# Mutating a minibinder against a Vibrio OmpR/PhoB-type domain

The target was an OmpR/PhoB-type domain-containing protein from Vibrio.

Target sequence: MECLKSLECFNCIRIKNIEYRFDLQLEKRKNKVIDQRSNRVWSETCLRMLCCLDQTPQGVVLSKNEIVDFVWDGEPISESSLLQLVYCTRRNLADKNIRIISIRGVGYALVEGENAIYVCAN

Starting minibinder: GKLTSRLTSGSLIIDIVYEDGKLTVSSNSGEDLSTPKSFLEEFAKNRPLIDIAEFAEHAFSDWAIENDLDEITAEYEIEN

Nothing was measured in a laboratory: every structure and every effect described here was computed.

## Step 1: A59W

With A59W, the binder was predicted to be far looser than the starting design, which remained the running best. Ala59, in the binder's second helix, had only grazed target Leu83, and the tryptophan variant could not be placed reliably on the target. The bulky indole probably needed more room than this site offered.

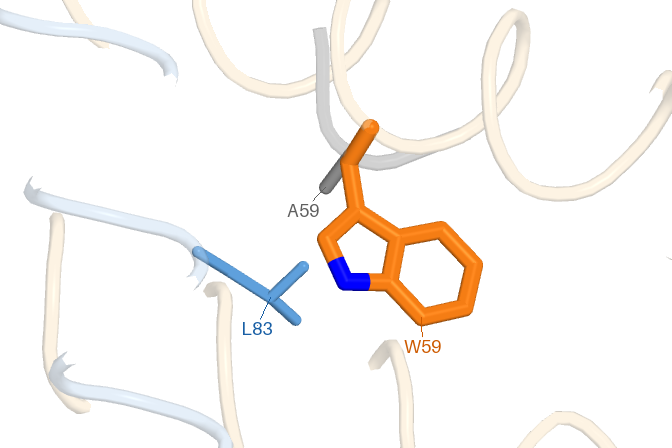
A59W beside target Leu83, with the old side chain in gray, the new one in orange and the target in blue. These views use one predicted model apiece and draw its polar contacts as dashes; the text goes by what most predictions agree on, which may be fewer bonds.

## Step 2: N67E

N67E was predicted to favor complex formation and was carried forward into the running best. Neither asparagine nor glutamate at this second-helix position made a steady contact with the target, so the contacts did not explain the gain.

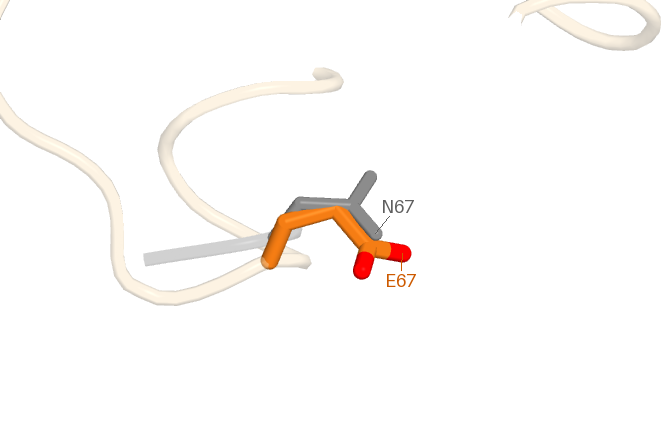
N67E, with no target residue near enough to be drawn.

## Step 3: F39M+E54L

Introduced into this binder, F39M+E54L was a large setback for predicted binding and was dropped. In the first helix, Met39 lay against target Glu79, Ser80 and Leu83, as Phe39 had. In the second, Leu54 still touched target Tyr87 but lacked Glu54's hydrogen bond to it. Losing that bond, trading a rigid ring for a flexible chain, or both could have been responsible.

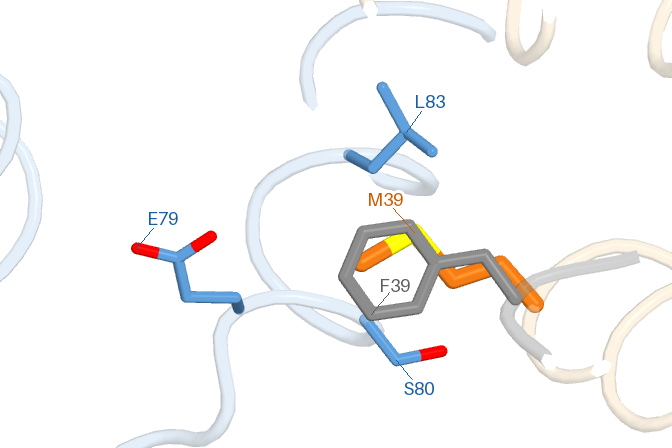
F39M beside target Glu79, Ser80 and Leu83.

## Step 4: F43V

F43V gave a binder modelled as much looser than the running best and was discarded. Phe43, in the first helix, had rested against target Gln84 and Tyr87; with valine, no dependable complex emerged. A short, branched side chain probably could not reach the surface that the ring had covered.

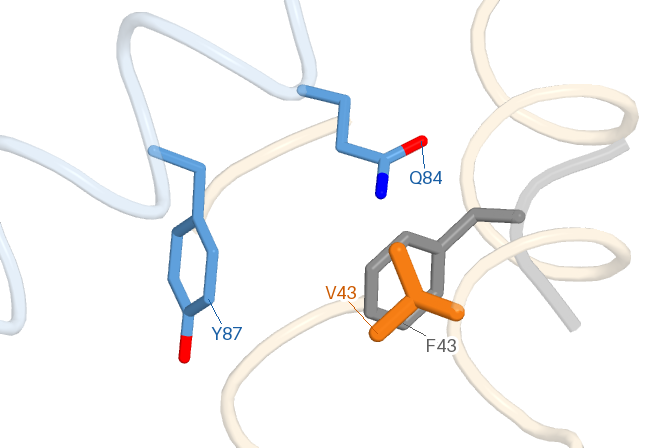
F43V beside target Gln84 and Tyr87.

## Step 5: E66V

E66V was predicted to strongly disfavor complex formation and was not kept. Glu66, in the second helix, had lain along target Arg104 and hydrogen-bonded to the backbone of target Gly105. The variant's placement was uncertain, but valine offered neither the reach nor the carboxylate that seemed to suit this positively charged loop.

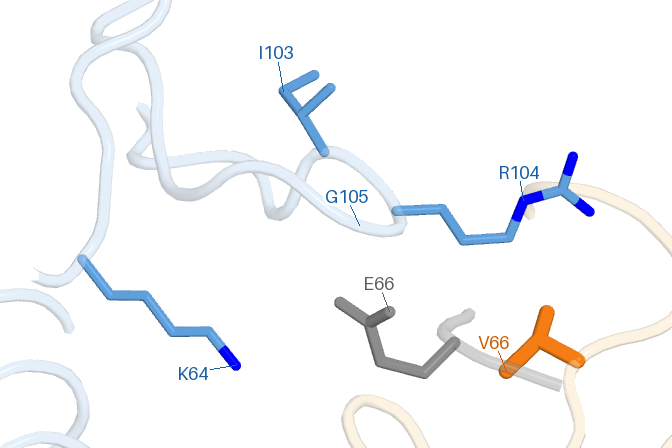
E66V laid onto the earlier design's pose, with target Lys64, Ile103, Arg104 and Gly105.

## Step 6: A59V+E66T

A59V+E66T was a severe setback for computed binding, and the running best stood. No trustworthy arrangement of the two chains was found. Valine may have crowded target Leu83, and threonine may have fallen short of target Arg104 and Gly105. Both are also beta-branched and poorly suited to helices, so neither could be singled out.

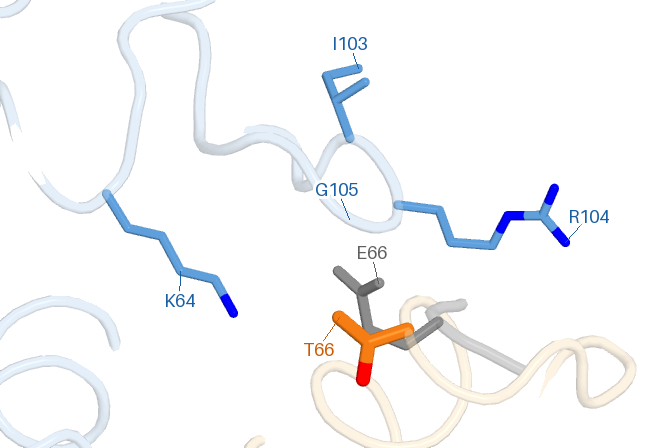
E66T with target Lys64, Ile103, Arg104 and Gly105.

## Step 7: R47H

With R47H, predicted binding was on par with the running best, which kept its arginine. Arg47, in a binder loop, had only brushed target Gln84, and histidine made no lasting contact. That marginal touch apparently contributed little.

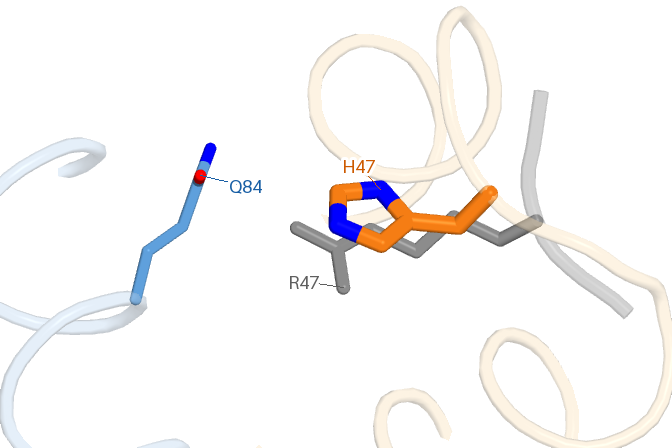
R47H near target Gln84.

## Step 8: E54K

E54K left predicted complex formation about the same and was not adopted. Binder Lys54 still leaned on target Tyr87 but lost the hydrogen bond, while binder Arg47 came close to the similarly charged target Arg91. The bond therefore looked dispensable. This cast suspicion on F39M in step 3, although leucine at position 54 was never tried alone.

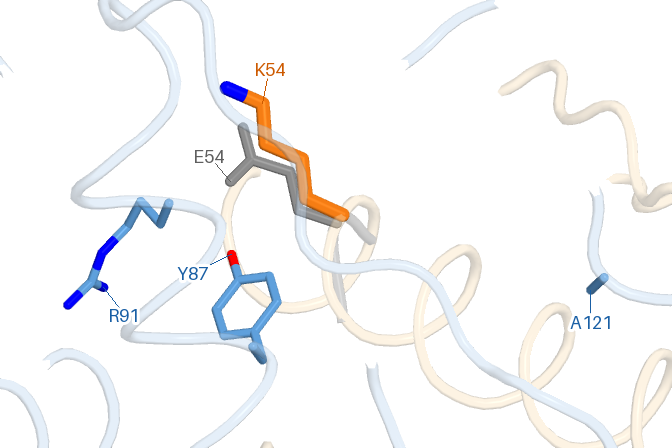
E54K with target Tyr87, Arg91 and Ala121.

## Step 9: E66D

In this binder, E66D was a setback for predicted binding, so glutamate stayed. Binder Asp66 formed a salt bridge with target Lys64, but gave up the contacts with target Arg104 and Gly105 and sat near the negative target Glu79. Binder Ile65 also lost touch with target Ser102. Charge alone seemed insufficient: glutamate's extra methylene probably let it reach the target loop.

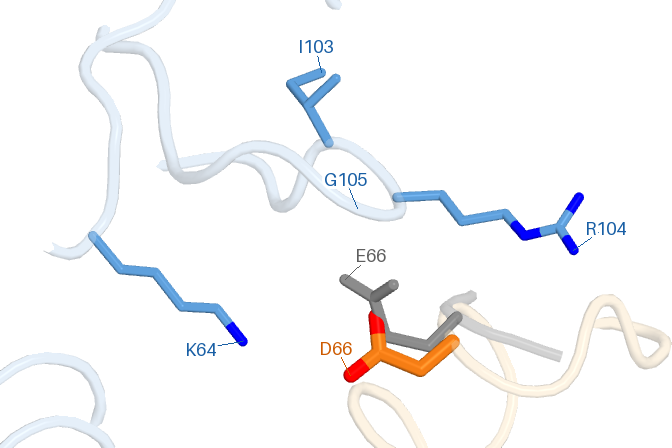
E66D with target Lys64, Ile103, Arg104 and Gly105.

## Step 10: T35K+F39H

The T35K+F39H binder was predicted to be tighter than the running best and replaced it. In the first helix, Thr35 had made no steady target contact, whereas the longer, positive Lys35 formed a salt bridge with target Glu79. Binder His39 kept a flat ring against target Glu79, Ser80 and Leu83, like Phe39 before it. The new charge pair was a plausible cause, though this step alone could not separate the mutations.

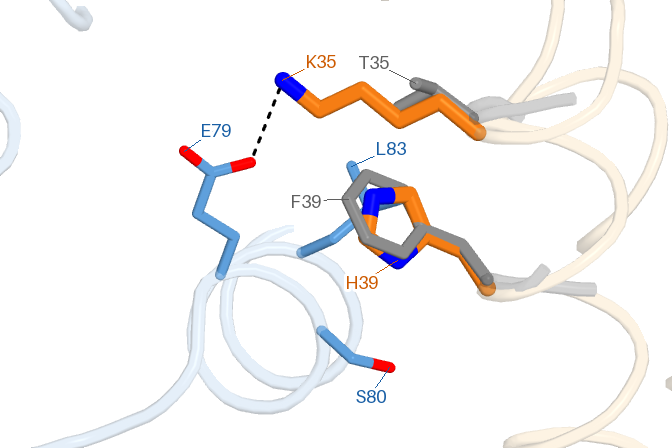
T35K+F39H beside target Glu79, Ser80 and Leu83.

## Step 11: D62E

D62E was computed to favor complex formation and joined the running best. Like the aspartate, Glu62 in the second helix touched target Leu83, formed a salt bridge with target Arg90 and hydrogen-bonded to target Ser102 and Tyr108. The unchanged contacts did not account for the gain, though a longer side chain may have met the same partners with less strain.

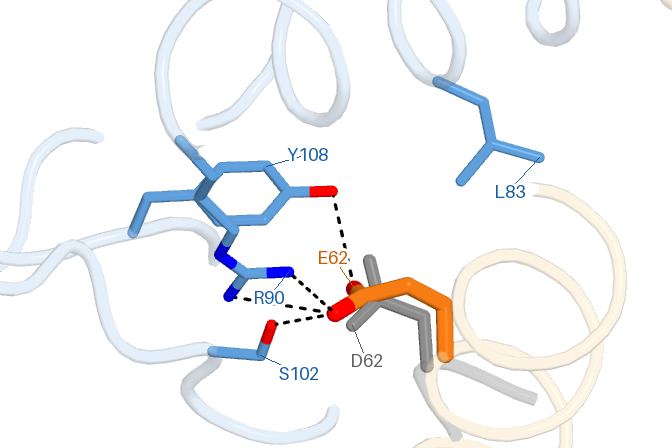
D62E among target Leu83, Arg90, Ser102 and Tyr108.

## Step 12: H39F

Introduced into the running best, H39F was neutral for predicted binding, and histidine was retained. Either ring covered target Glu79, Ser80 and Leu83. Because this reversal left binder Lys35 in place at no evident cost, it pointed to T35K as the likely source of the gain in step 10.

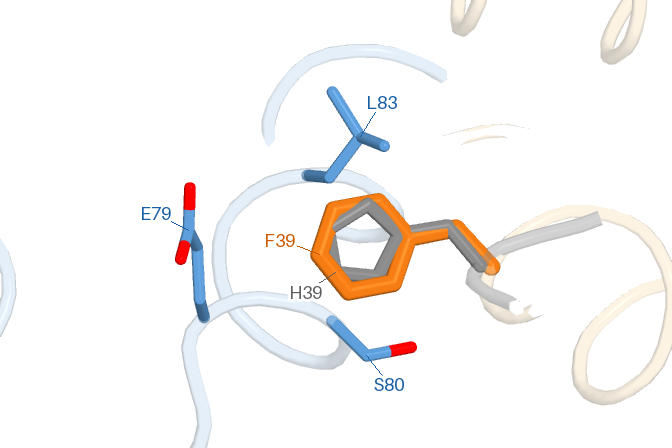
H39F beside target Glu79, Ser80 and Leu83.

## Step 13: D68N

With D68N, the binder was expected to hold about as tightly as the running best, which stayed unchanged. Asp68, in a binder loop, lay against target Arg104, and so did the uncharged asparagine. A negative charge seemed unnecessary here, even beside an arginine.

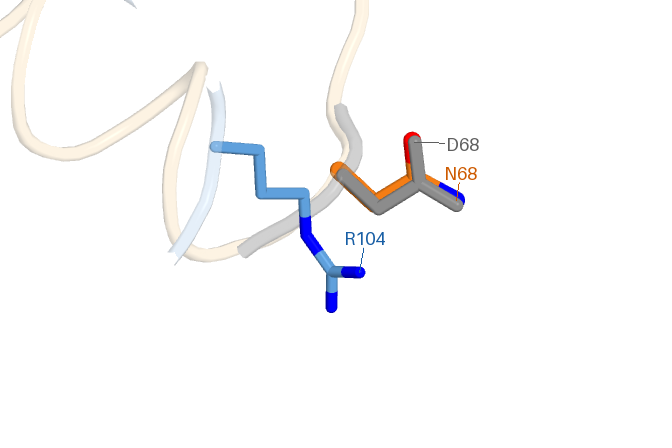
D68N beside target Arg104.

## Step 14: F55Y

F55Y had little predicted effect on complex formation and was set aside. In the second helix, Tyr55 preserved Phe55's packing against target Leu83, Gln84 and Tyr87 and added a hydrogen bond to the backbone of Gln84. Meanwhile, binder His58 lost its hydrogen bond to target Arg90, so gain and loss may have cancelled.

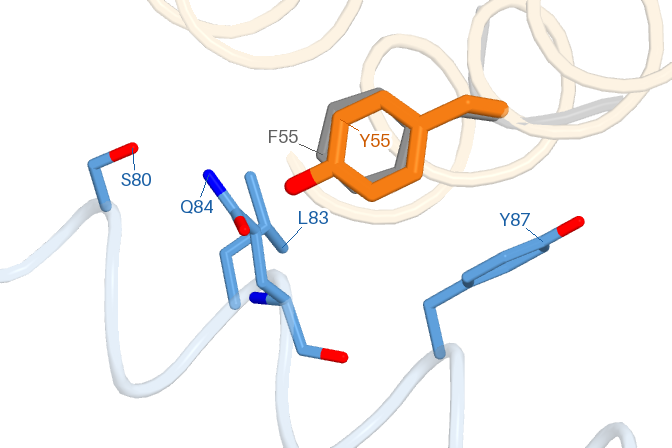
F55Y with target Ser80, Leu83, Gln84 and Tyr87.

## Step 15: R47Q

R47Q was a neutral change for modelled binding and was not carried forward. Glutamine gave up arginine's faint contact with target Gln84 and found no steady partner. As with histidine, the result suggested that this binder loop position mattered little to the interface.

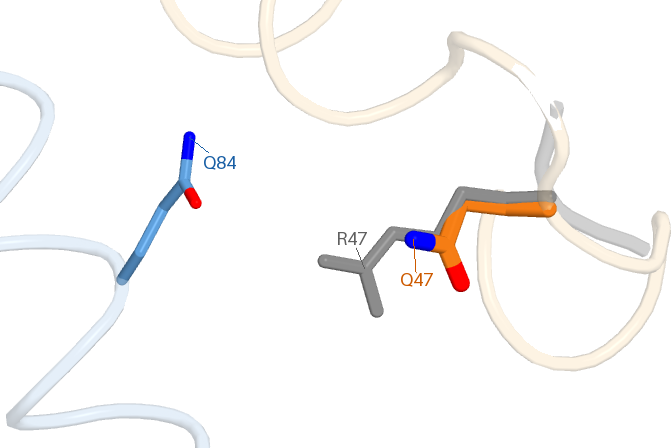
R47Q near target Gln84.

## Step 16: F55M

The F55M binder was predicted to be looser than the running best, so Phe55 stayed. Methionine still reached target Leu83 and Tyr87 but no longer Gln84, and binder His58 again lost its hydrogen bond to target Arg90. Unlike tyrosine, methionine supplied neither a broad ring nor a replacement bond, which probably explained the difference.

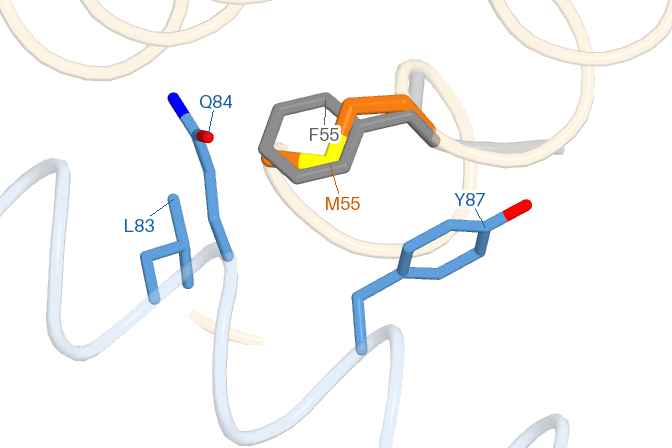
F55M with target Leu83, Gln84 and Tyr87.

## Step 17: D68Q

D68Q was predicted to leave complex formation essentially unaffected, and the running best kept Asp68. Glutamine rested against target Arg104 just as aspartate had, suggesting that this contact tolerated extra length as well as loss of charge.

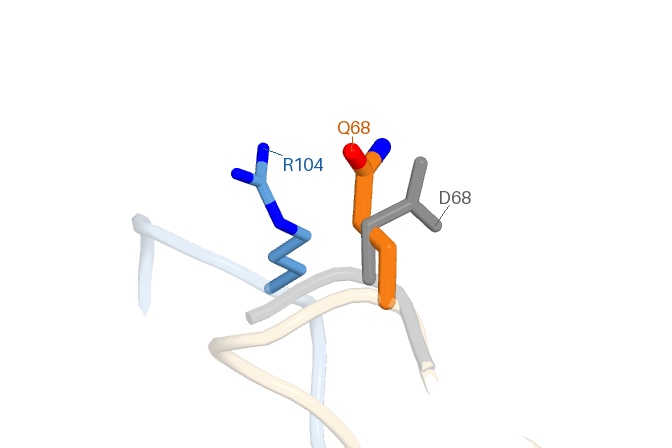
D68Q beside target Arg104.

## What the target wants from a binder

The best design overall carried T35K+F39H+D62E+N67E. It was predicted to bind far better than the starting design, with a confidently modelled interface.

Final sequence: GKLTSRLTSGSLIIDIVYEDGKLTVSSNSGEDLSKPKSHLEEFAKNRPLIDIAEFAEHAFSEWAIEEDLDEITAEYEIEN

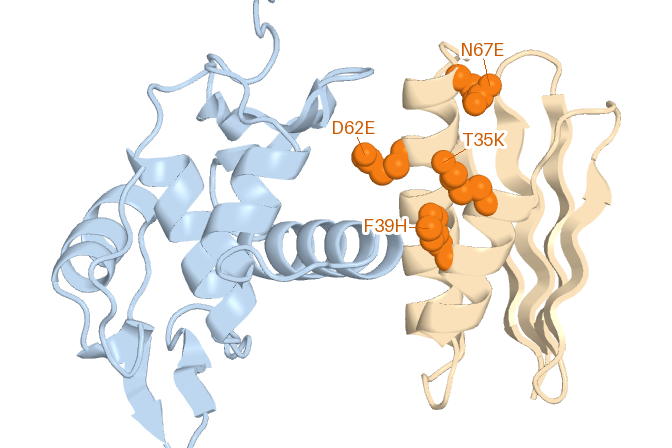
The final complex, with the target in pale blue, the binder in pale orange and side chains that differ from the start as orange spheres.

Along the target helix from Glu79 to Tyr87, the predictions favored rings on the binder: phenylalanine at 43, phenylalanine or tyrosine at 55, and histidine or phenylalanine at 39. Around them, they favored long, charged binder side chains: Lys35 for target Glu79, Glu62 for target Arg90, Ser102 and Tyr108, and Glu66 for target Lys64, Arg104 and Gly105. Binder Glu67 was also preferred, for no visible reason.

Binder His58 lay against target Leu83, Val86, Tyr87 and Arg90, while binder Glu42, Asp51 and Ile65 met target Ser80, Arg91 and Arg104, respectively. None of these four was mutated, so their importance remained untested. Binder positions 47 and 68 tolerated the polar replacements tried, and 54 accepted lysine.

The predictions argued against tryptophan at binder position 59, valine at 43, methionine at 55, and shortening Glu66 to valine or even aspartate. They also disfavored F39M+E54L and A59V+E66T, each judged only as a pair.